Researcher: The target is the excreted virulence factor EspC (Type VII ESX diderm) from Actinomycetes, possibly just one domain of it.

Target sequence: MGSSPQHPLESVHRARDALQQATTAQAHADPARQDLPAYGSALLGTLSALGGLTRVLADQLEQIDRERVRREALRDHPHEAVEHAIEHLNNLRRVLNMAVADAENYWSTVEHFWADTESPPEDRD

Starting minibinder: IEKLEREIKRLTREMKAINKVAIGTQREIVDVAGEIYRKEEAGDEEGAEEFERRKAELKRELRPLEDEADEILARYLELAAELRAARRRAAA

Structure prediction before any mutation:
């Protein structure tokens, strides 16, 4: 990325596009044995990074000037609207944290796929 | 190995329980924000200030819940890595 005023959102869009491209490519591929645990690690890292982004966005919303939001967004209830947005981002982060745990379970399961005649413990509860 | 599996399951349940409380606290913050607006529209500055203090109190309560959930996930991932290593030793 050169000297242009790179907006951070463009990086998020590139990540989305890369994931969409990977999804398409994988749908036409026959997964190799080593790919199964590699995807577990990769999914965990991707979800964790997304959780970090939601935390940053929520923290920035905590600092927003609510009077300015009311004037510019023509909203009647800027304090409540900002808290709703924060609530949604924090709830999204909570879901992402549970998804990270699920990605870990998948990774742990498939890492032992060929070394164990019994299936690894499945994610329970 | 069994102790690690049991502890990982316990951490998952604990994180879910903390998240449930945090969700409720966040909803309450939104409700209080609505009360602040209503008091301000009515010209009740003292009432608005009381709800502002309540909102700040709720946010102070929420912070340790979020921190605890983060700590639990970190411990979860640590134990998961230990479990993977223990399973590899047992398979050797």
């Amino acid at each position: 990325m050169g000297s242009s005023p790179q907006h951070p959102l463009e990086s998020v869009h590139r990540a989305r596009d890369a994931l969409q491209q990977a999804t398409t490519a994988q749908a036409h591929a026959d997964p190799a044995r080593q790919d199964l645990p590699a995807y577990g690690s990769a999914l965990l890292g991707t979800l964790s990074a997304l959780g970090g982004l939601t935390r940053v966005l929520a923290d920035q919303l905590e600092q927003i000037d609510r009077e300015r939001v009311r004037r510019e967004a023509l909203r009647d209830h800027p304090h409540e609207a900002v808290e709703h947005a924060i609530e949604h981002l924090n709830n999204l982060r909570r879901v992402l944290n549970m998804a990270v745990a699920d990605a870990e379970n998948y990774w742990s399961t498939v890492e032992h796929f060929w070394a164990d005649t019994e299936s690894p413990p499945e994610d329970r509860d | 190995i069994e102790k690690l599996e049991r502890e990982i399951k316990r951490l998952t349940r604990e994180m879910k329980a903390i998240n449930k409380v945090a969700i409720g606290t966040q909803r309450e913050i939104v409700d209080v924000a609505g009360e602040i607006y209503r008091k301000e529209e009515a010209g009740d500055e003292e009432g608005a200030e009381e709800f502002e203090r309540r909102k700040a109190e709720l946010k102070r309560e929420l912070r340790p819940l979020e921190d605890e959930a983060d700590e639990i996930l970190a411990r979860y991932l640590e134990l998961a890595a230990e479990l993977r290593a223990a399973r590899r030793r047992a398979a050797a």

Modeller: All structures and binding changes here are computer predictions, not laboratory measurements.

Researcher: The first trial changes the binder's V to I at position 30, K to E at 59 and L to N at 62. What happens?

Modeller: Predicted binding is weaker than for the starting design, which remains our reference. The variant has no reliable placement. In the reference, V30 rests against the target's E80, E83, H84 and E87, while K59 forms salt bridges with target E62 and E83. Reversing that charge could cause repulsion, though no replacement is isolated.

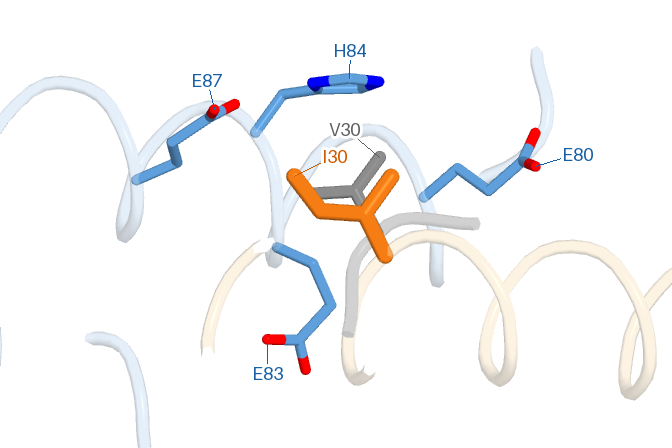
V to I at binder position 30, with the old side chain gray, the new one orange, and target E80, E83, H84 and E87 blue. Throughout, dashed lines are the polar contacts of just the one model drawn; some don't hold up in repeat predictions, and the text doesn't count them.

Researcher: What about L to I at position 62 with D to L at 70?

Modeller: Predicted affinity is lower, and the binding arrangement is uncertain. L62 only grazes target R94, but D70 pairs with target R55 and R93. Leucine cannot make those salt bridges, which may contribute.

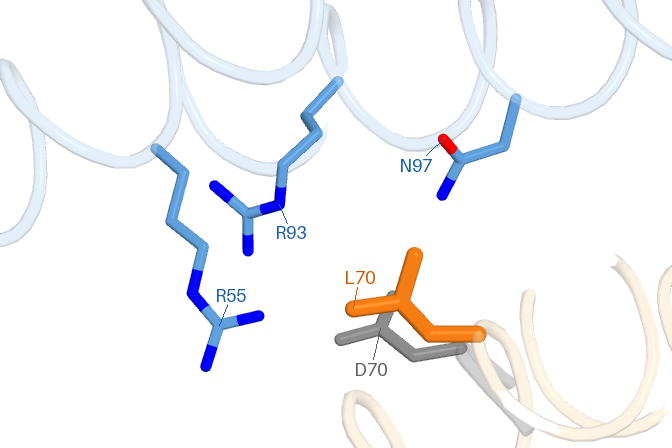
D to L at position 70, with target R55, R93 and N97.

Researcher: And K to R at position 59, L to M at 62 and R to M at 87?

Modeller: Together they give weaker predicted binding, with no dependable docking. Arginine keeps the positive charge at 59, and the old L62 and R87 simply touch target R94 and H112, respectively, so the contacts offer no clear cause.

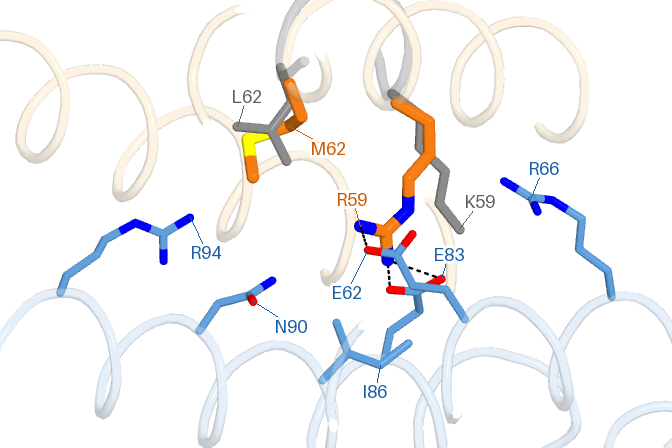
K to R at position 59 and L to M at 62, with target E62, R66, E83, I86, N90 and R94.

Researcher: How does I to D at position 23 fare alone?

Modeller: It lowers predicted affinity and leaves the placement unresolved. I23 only brushes target N91 and R94, which explains little. Aspartate favors helices less than isoleucine, so the binder's first helix might suffer.

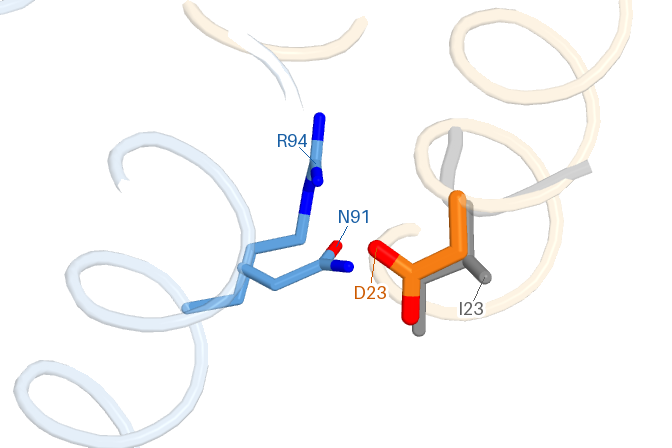
I to D at position 23, laid onto the reference's pose, with target N91 and R94.

Researcher: And N to V at position 19?

Modeller: Predicted binding weakens, and the complex is too uncertain to read. N19 lies against target R94. A polar amide may suit that charged neighbor better than a branched hydrocarbon.

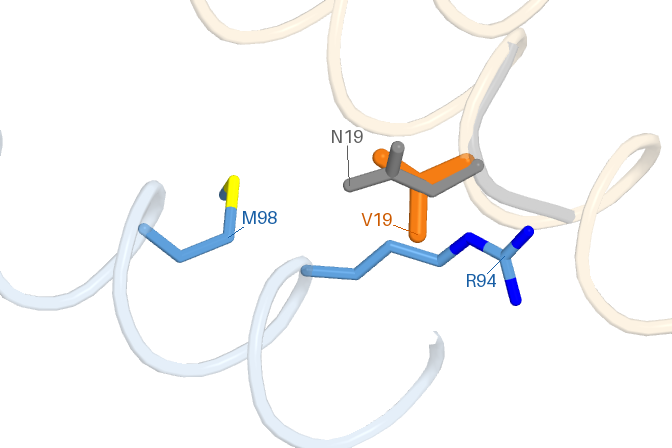
N to V at position 19, with target R94 and M98.

Researcher: Suppose we combine A to L at position 22, D to E at 70 and L to W at 77.

Modeller: Predicted affinity is lower, without a trustworthy arrangement. A22 sits near target R94, D70 bridges to target R55 and R93, and L77 fits against target V100 and E104. All three side chains grow, so crowding is plausible.

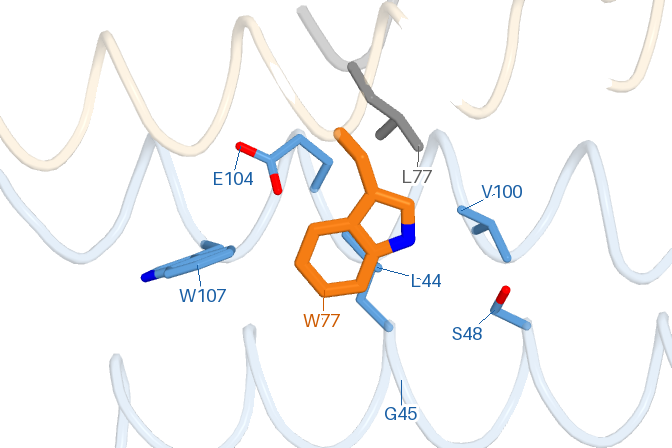
L to W at position 77, with target L44, G45, S48, V100, E104 and W107.

Researcher: What comes of Y to D at position 37 with R to Q at 87?

Modeller: Predicted binding is far stronger, and this becomes the reference. Y37 leans on the target's loop residues D76 and H77. D37 instead touches H77 and H79 and hydrogen bonds to the backbone of H79 and E80. These lie at the start of a target helix, where free backbone NH groups welcome a carboxylate, which may outweigh the nearby charge of E80. Binder E41 also gains a hydrogen bond to target H77, while Q87 has less contact with target H112 than R87. The loop end looks the likelier source of the gain, but both replacements arrive together.

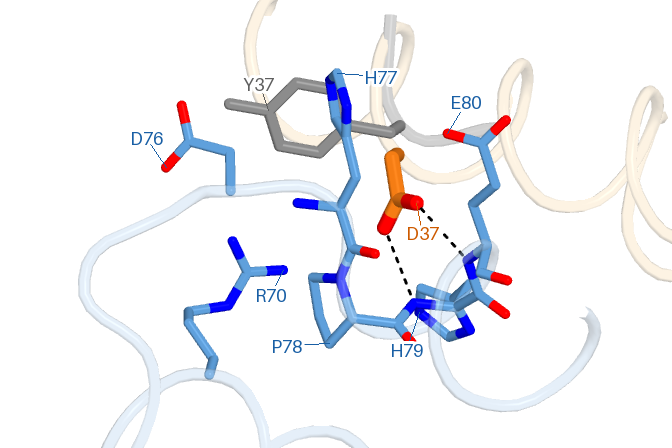
Y to D at position 37, with target R70, D76, H77, P78, H79 and E80.

Researcher: What does A to I at position 91 do?

Modeller: Predicted affinity is essentially unchanged, so the reference stays. A91 skims target A115 and S119, whereas I91 skims H112. Binder Q87 gains a hydrogen bond to H112, with no evident benefit.

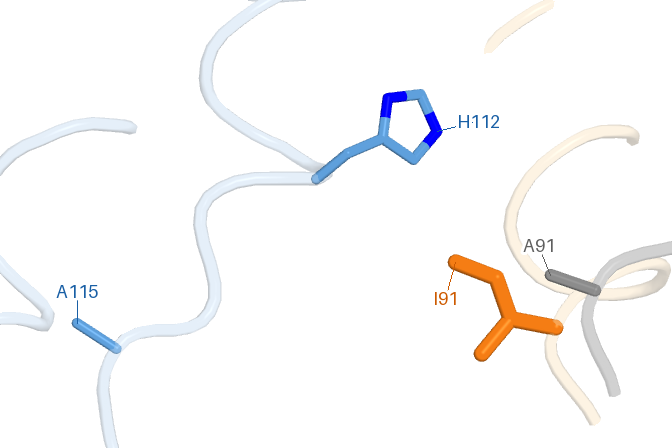
A to I at position 91, with target H112 and A115.

Researcher: And E to D at position 66?

Modeller: Predicted affinity is higher, and D66 is carried forward. Both acids form a salt bridge with target R94, but binder A22 now also settles against that arginine. The shorter side chain may hold R94 more snugly between the binder's helices.

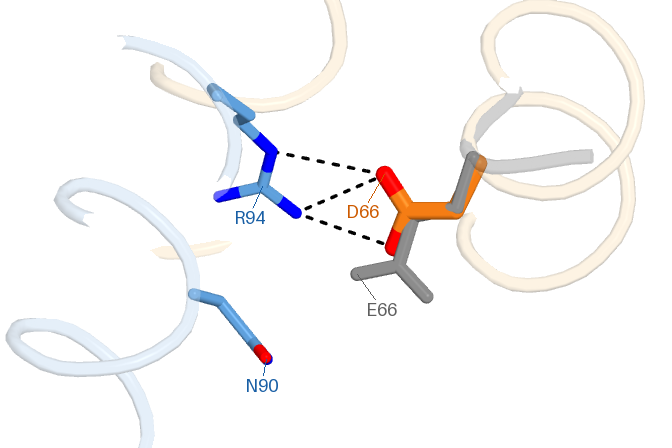
E to D at position 66, with target N90 and R94.

Researcher: Next is E to D at position 41, Q to M at 87 and R to Q at 88.

Modeller: Predicted binding is about the same, and none is kept. D41 preserves the hydrogen bond to target H77, and M87 touches target H112 as Q87 does. Q88 gives up the salt bridge to target E111, suggesting that it is dispensable, unless the other replacements compensate.

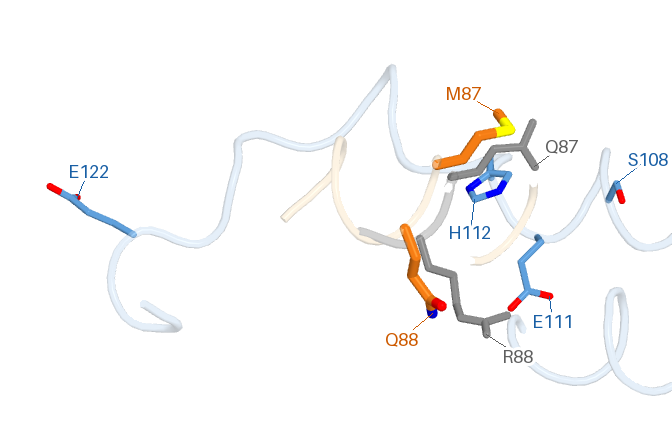
R to Q at position 88 and Q to M at 87, with target S108, E111, H112 and E122.

Researcher: How about I to A at position 23, V to K at 30 and L to Y at 77?

Modeller: That combination has lower predicted affinity. A23 stays marginal, like I23. K30 trades contact with target E87 for E80 without forming a salt bridge. Y77 leaves target E104, reaches L44 and hydrogen bonds to S48. Binder D66 takes over target R93 from D70, and binder L73 and R84 lose target N97 and S108, respectively. The larger side chains may be shifting the fit.

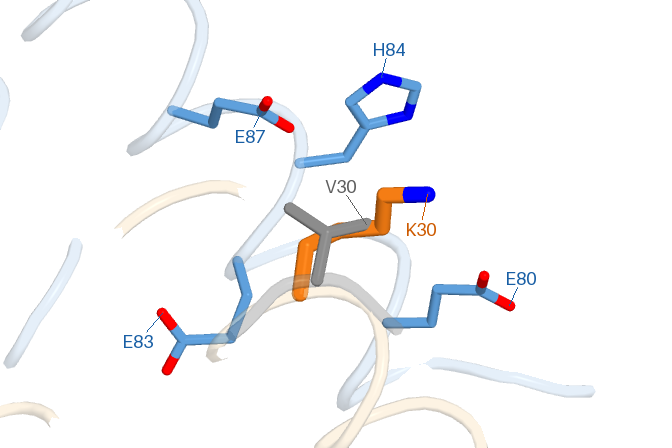
V to K at position 30, with target E80, E83, H84 and E87.

Researcher: What if we change E to K at position 41?

Modeller: Predicted binding holds level, so the reference stands. K41 loses the hydrogen bond to target H77 and only grazes D76 and H77. That bond appears to matter little.

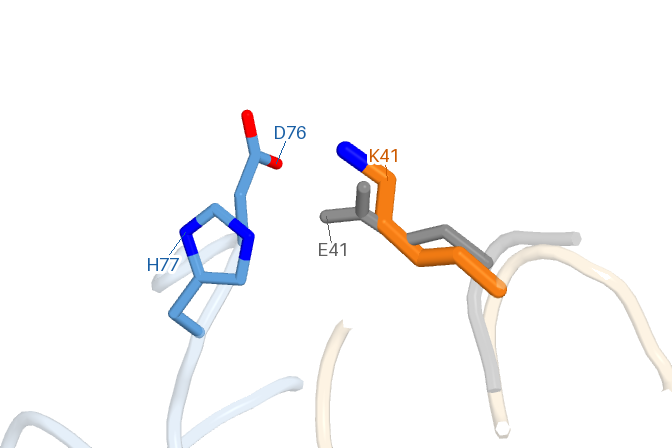
E to K at position 41, with target D76 and H77.

Researcher: And D to G at position 37 with R to P at 84?

Modeller: Predicted affinity is far lower. G37 cannot make the hydrogen bonds to the target backbone. R84 bridges to target E104 and lies along W107, S108 and E111, while P84 retains only W107. Binder Y76 also loses its hydrogen bond to target N105. Glycine and proline both destabilize helices, so either could be responsible.

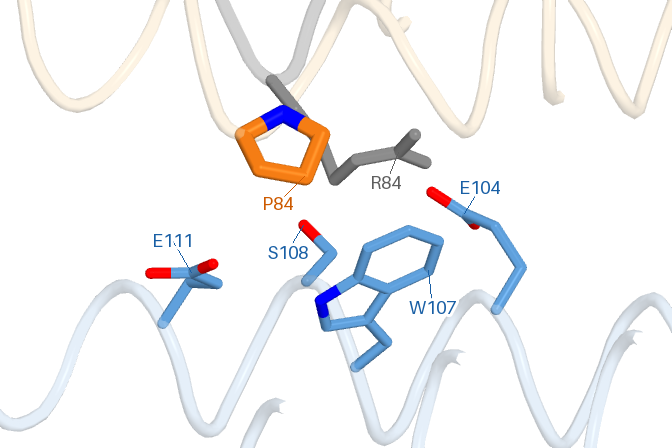
R to P at position 84, with target E104, W107, S108 and E111.

Researcher: What follows from I to Y at position 29 and L to I at 73?

Modeller: Much weaker predicted binding, with no credible placement. In the reference, I29 meets target E83, and L73 covers target N97 and V100. Tyrosine's bulk or isoleucine's branching near the backbone might spoil these fits.

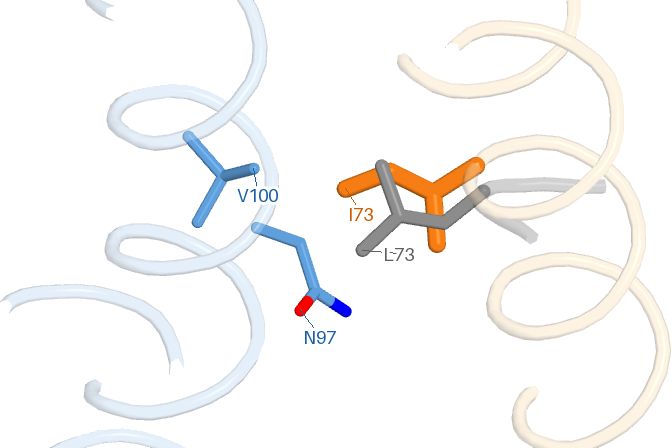
L to I at position 73, with target N97 and V100.

Researcher: Consider N to P at position 19, Q to I at 26 and A to L at 33.

Modeller: Predicted affinity falls sharply, and the docking is unreliable. Isoleucine cannot reproduce Q26's hydrogen bonds to target N90 and R94. Proline may distort the helix where N19 meets R94, and leucine may crowd target H79 and E83, which A33 touches. Their effects cannot be separated.

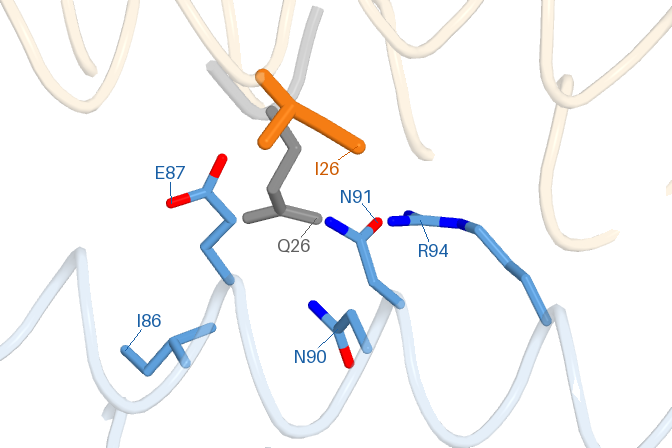
Q to I at position 26, laid onto the reference's pose, with target I86, E87, N90, N91 and R94.

Researcher: What about K to A at position 20, K to F at 55 and A to G at 80?

Modeller: Predicted binding is stronger, and all three enter the reference. Binder K55 bridges to target E83 but sits near the positive target R66. F55 still rests on E83 without that repulsion, and binder K59 is no longer close to R66 either. Position 20 has no lasting target contact, and G80 loosens the contact with target E104. Relief of charge crowding is a plausible explanation, though not an isolated one.

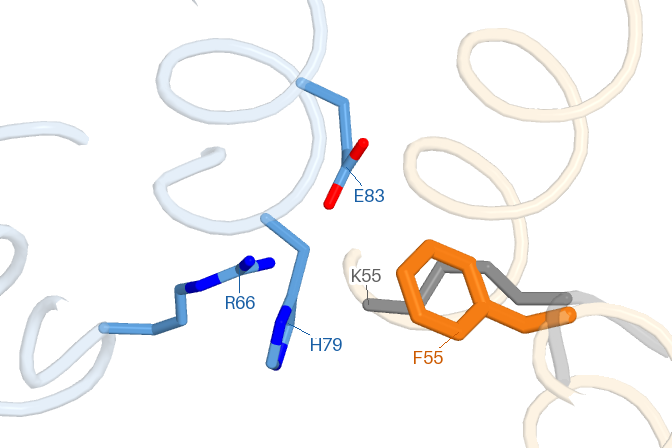
K to F at position 55, with target R66, H79 and E83.

Researcher: And D to Y at position 37 with Y to F at 76?

Modeller: The pair lowers predicted affinity. Y37 touches target H77 but loses the backbone hydrogen bonds to H79 and E80. F76 keeps its ring against target A101 and E104, but lacks the hydroxyl that bonds to N105. Either loss could matter.

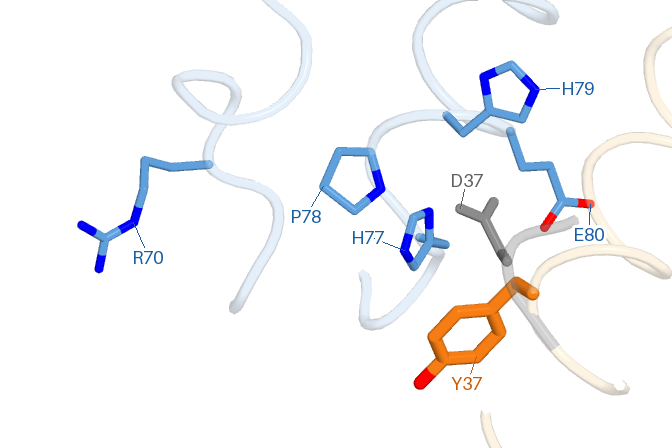
D to Y at position 37, with target R70, H77, P78, H79 and E80.

Researcher: How do A to N at position 33 and F to K at 55 fare?

Modeller: Predicted binding is far weaker. N33 stays against target H79 and E83 and adds a hydrogen bond to target R66. K55 brings positive charge back beside R66, this time without contacting E83. That fits the repulsion idea, although the larger residue at 33 may share the blame.

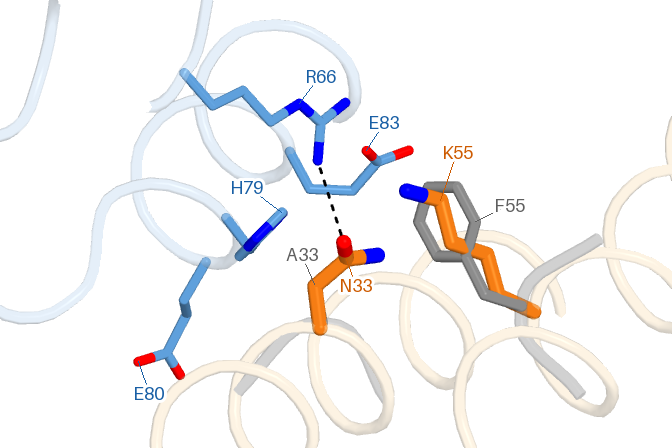
A to N at position 33 and F to K at 55, with target R66, H79, E80 and E83.

Researcher: And G to R at position 34?

Modeller: Predicted affinity hardly moves, so G34 stays. Glycine only skirts target E80, whereas arginine forms a salt bridge with it. Binder E41 also comes near the like charge of target D76, perhaps offsetting any gain.

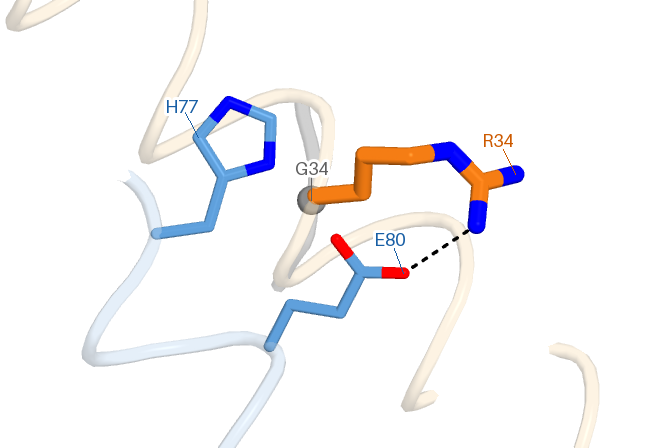
G to R at position 34, with target H77 and E80.

Researcher: Which design is best overall?

Modeller: The one carrying A20, D37, F55, D66, G80 and Q87. Its predicted binding is far stronger than the starting design's, and its modelled interface is confident.

Its sequence is: IEKLEREIKRLTREMKAINAVAIGTQREIVDVAGEIDRKEEAGDEEGAEEFERRFAELKRELRPLDDEADEILARYLELGAELRAAQRRAAA

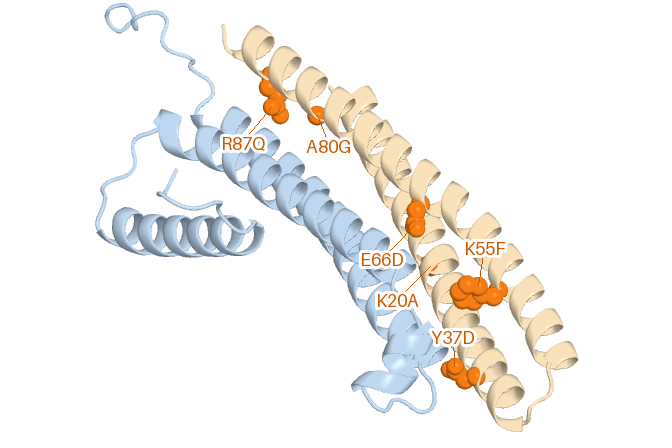
The final complex, with the target pale blue, the binder pale orange and side chains that differ from the start as orange spheres.

Researcher: What does this target want from a binder?

Modeller: The predictions favor aspartate at binder position 37, bonding to the backbone of target H79 and E80, and a short acid at 66 for target R94, the only gain traced to a single replacement. They also favor an uncharged residue such as phenylalanine at 55, near target R66 and E83.

The preferred design keeps polar N19 and Q26 around target R94, compact V30 and A33 along the stretch from H79 to E87, and complementary charges at K59, D70 and R84. Binder M15 and K16 meet target M98, while L73, Y76 and L77 cover target N97 to N105. Much of this support comes from grouped replacements or contacts alone.

The predictions discourage aspartate at 23 and valine at 19 and, less directly, helical prolines, lysine at 55 and extra bulk at 22, 29, 30, 33 or 77. Positions 34, 41, 88 and 91 look tolerant, and an added salt bridge or hydrogen bond does not by itself mean higher predicted affinity.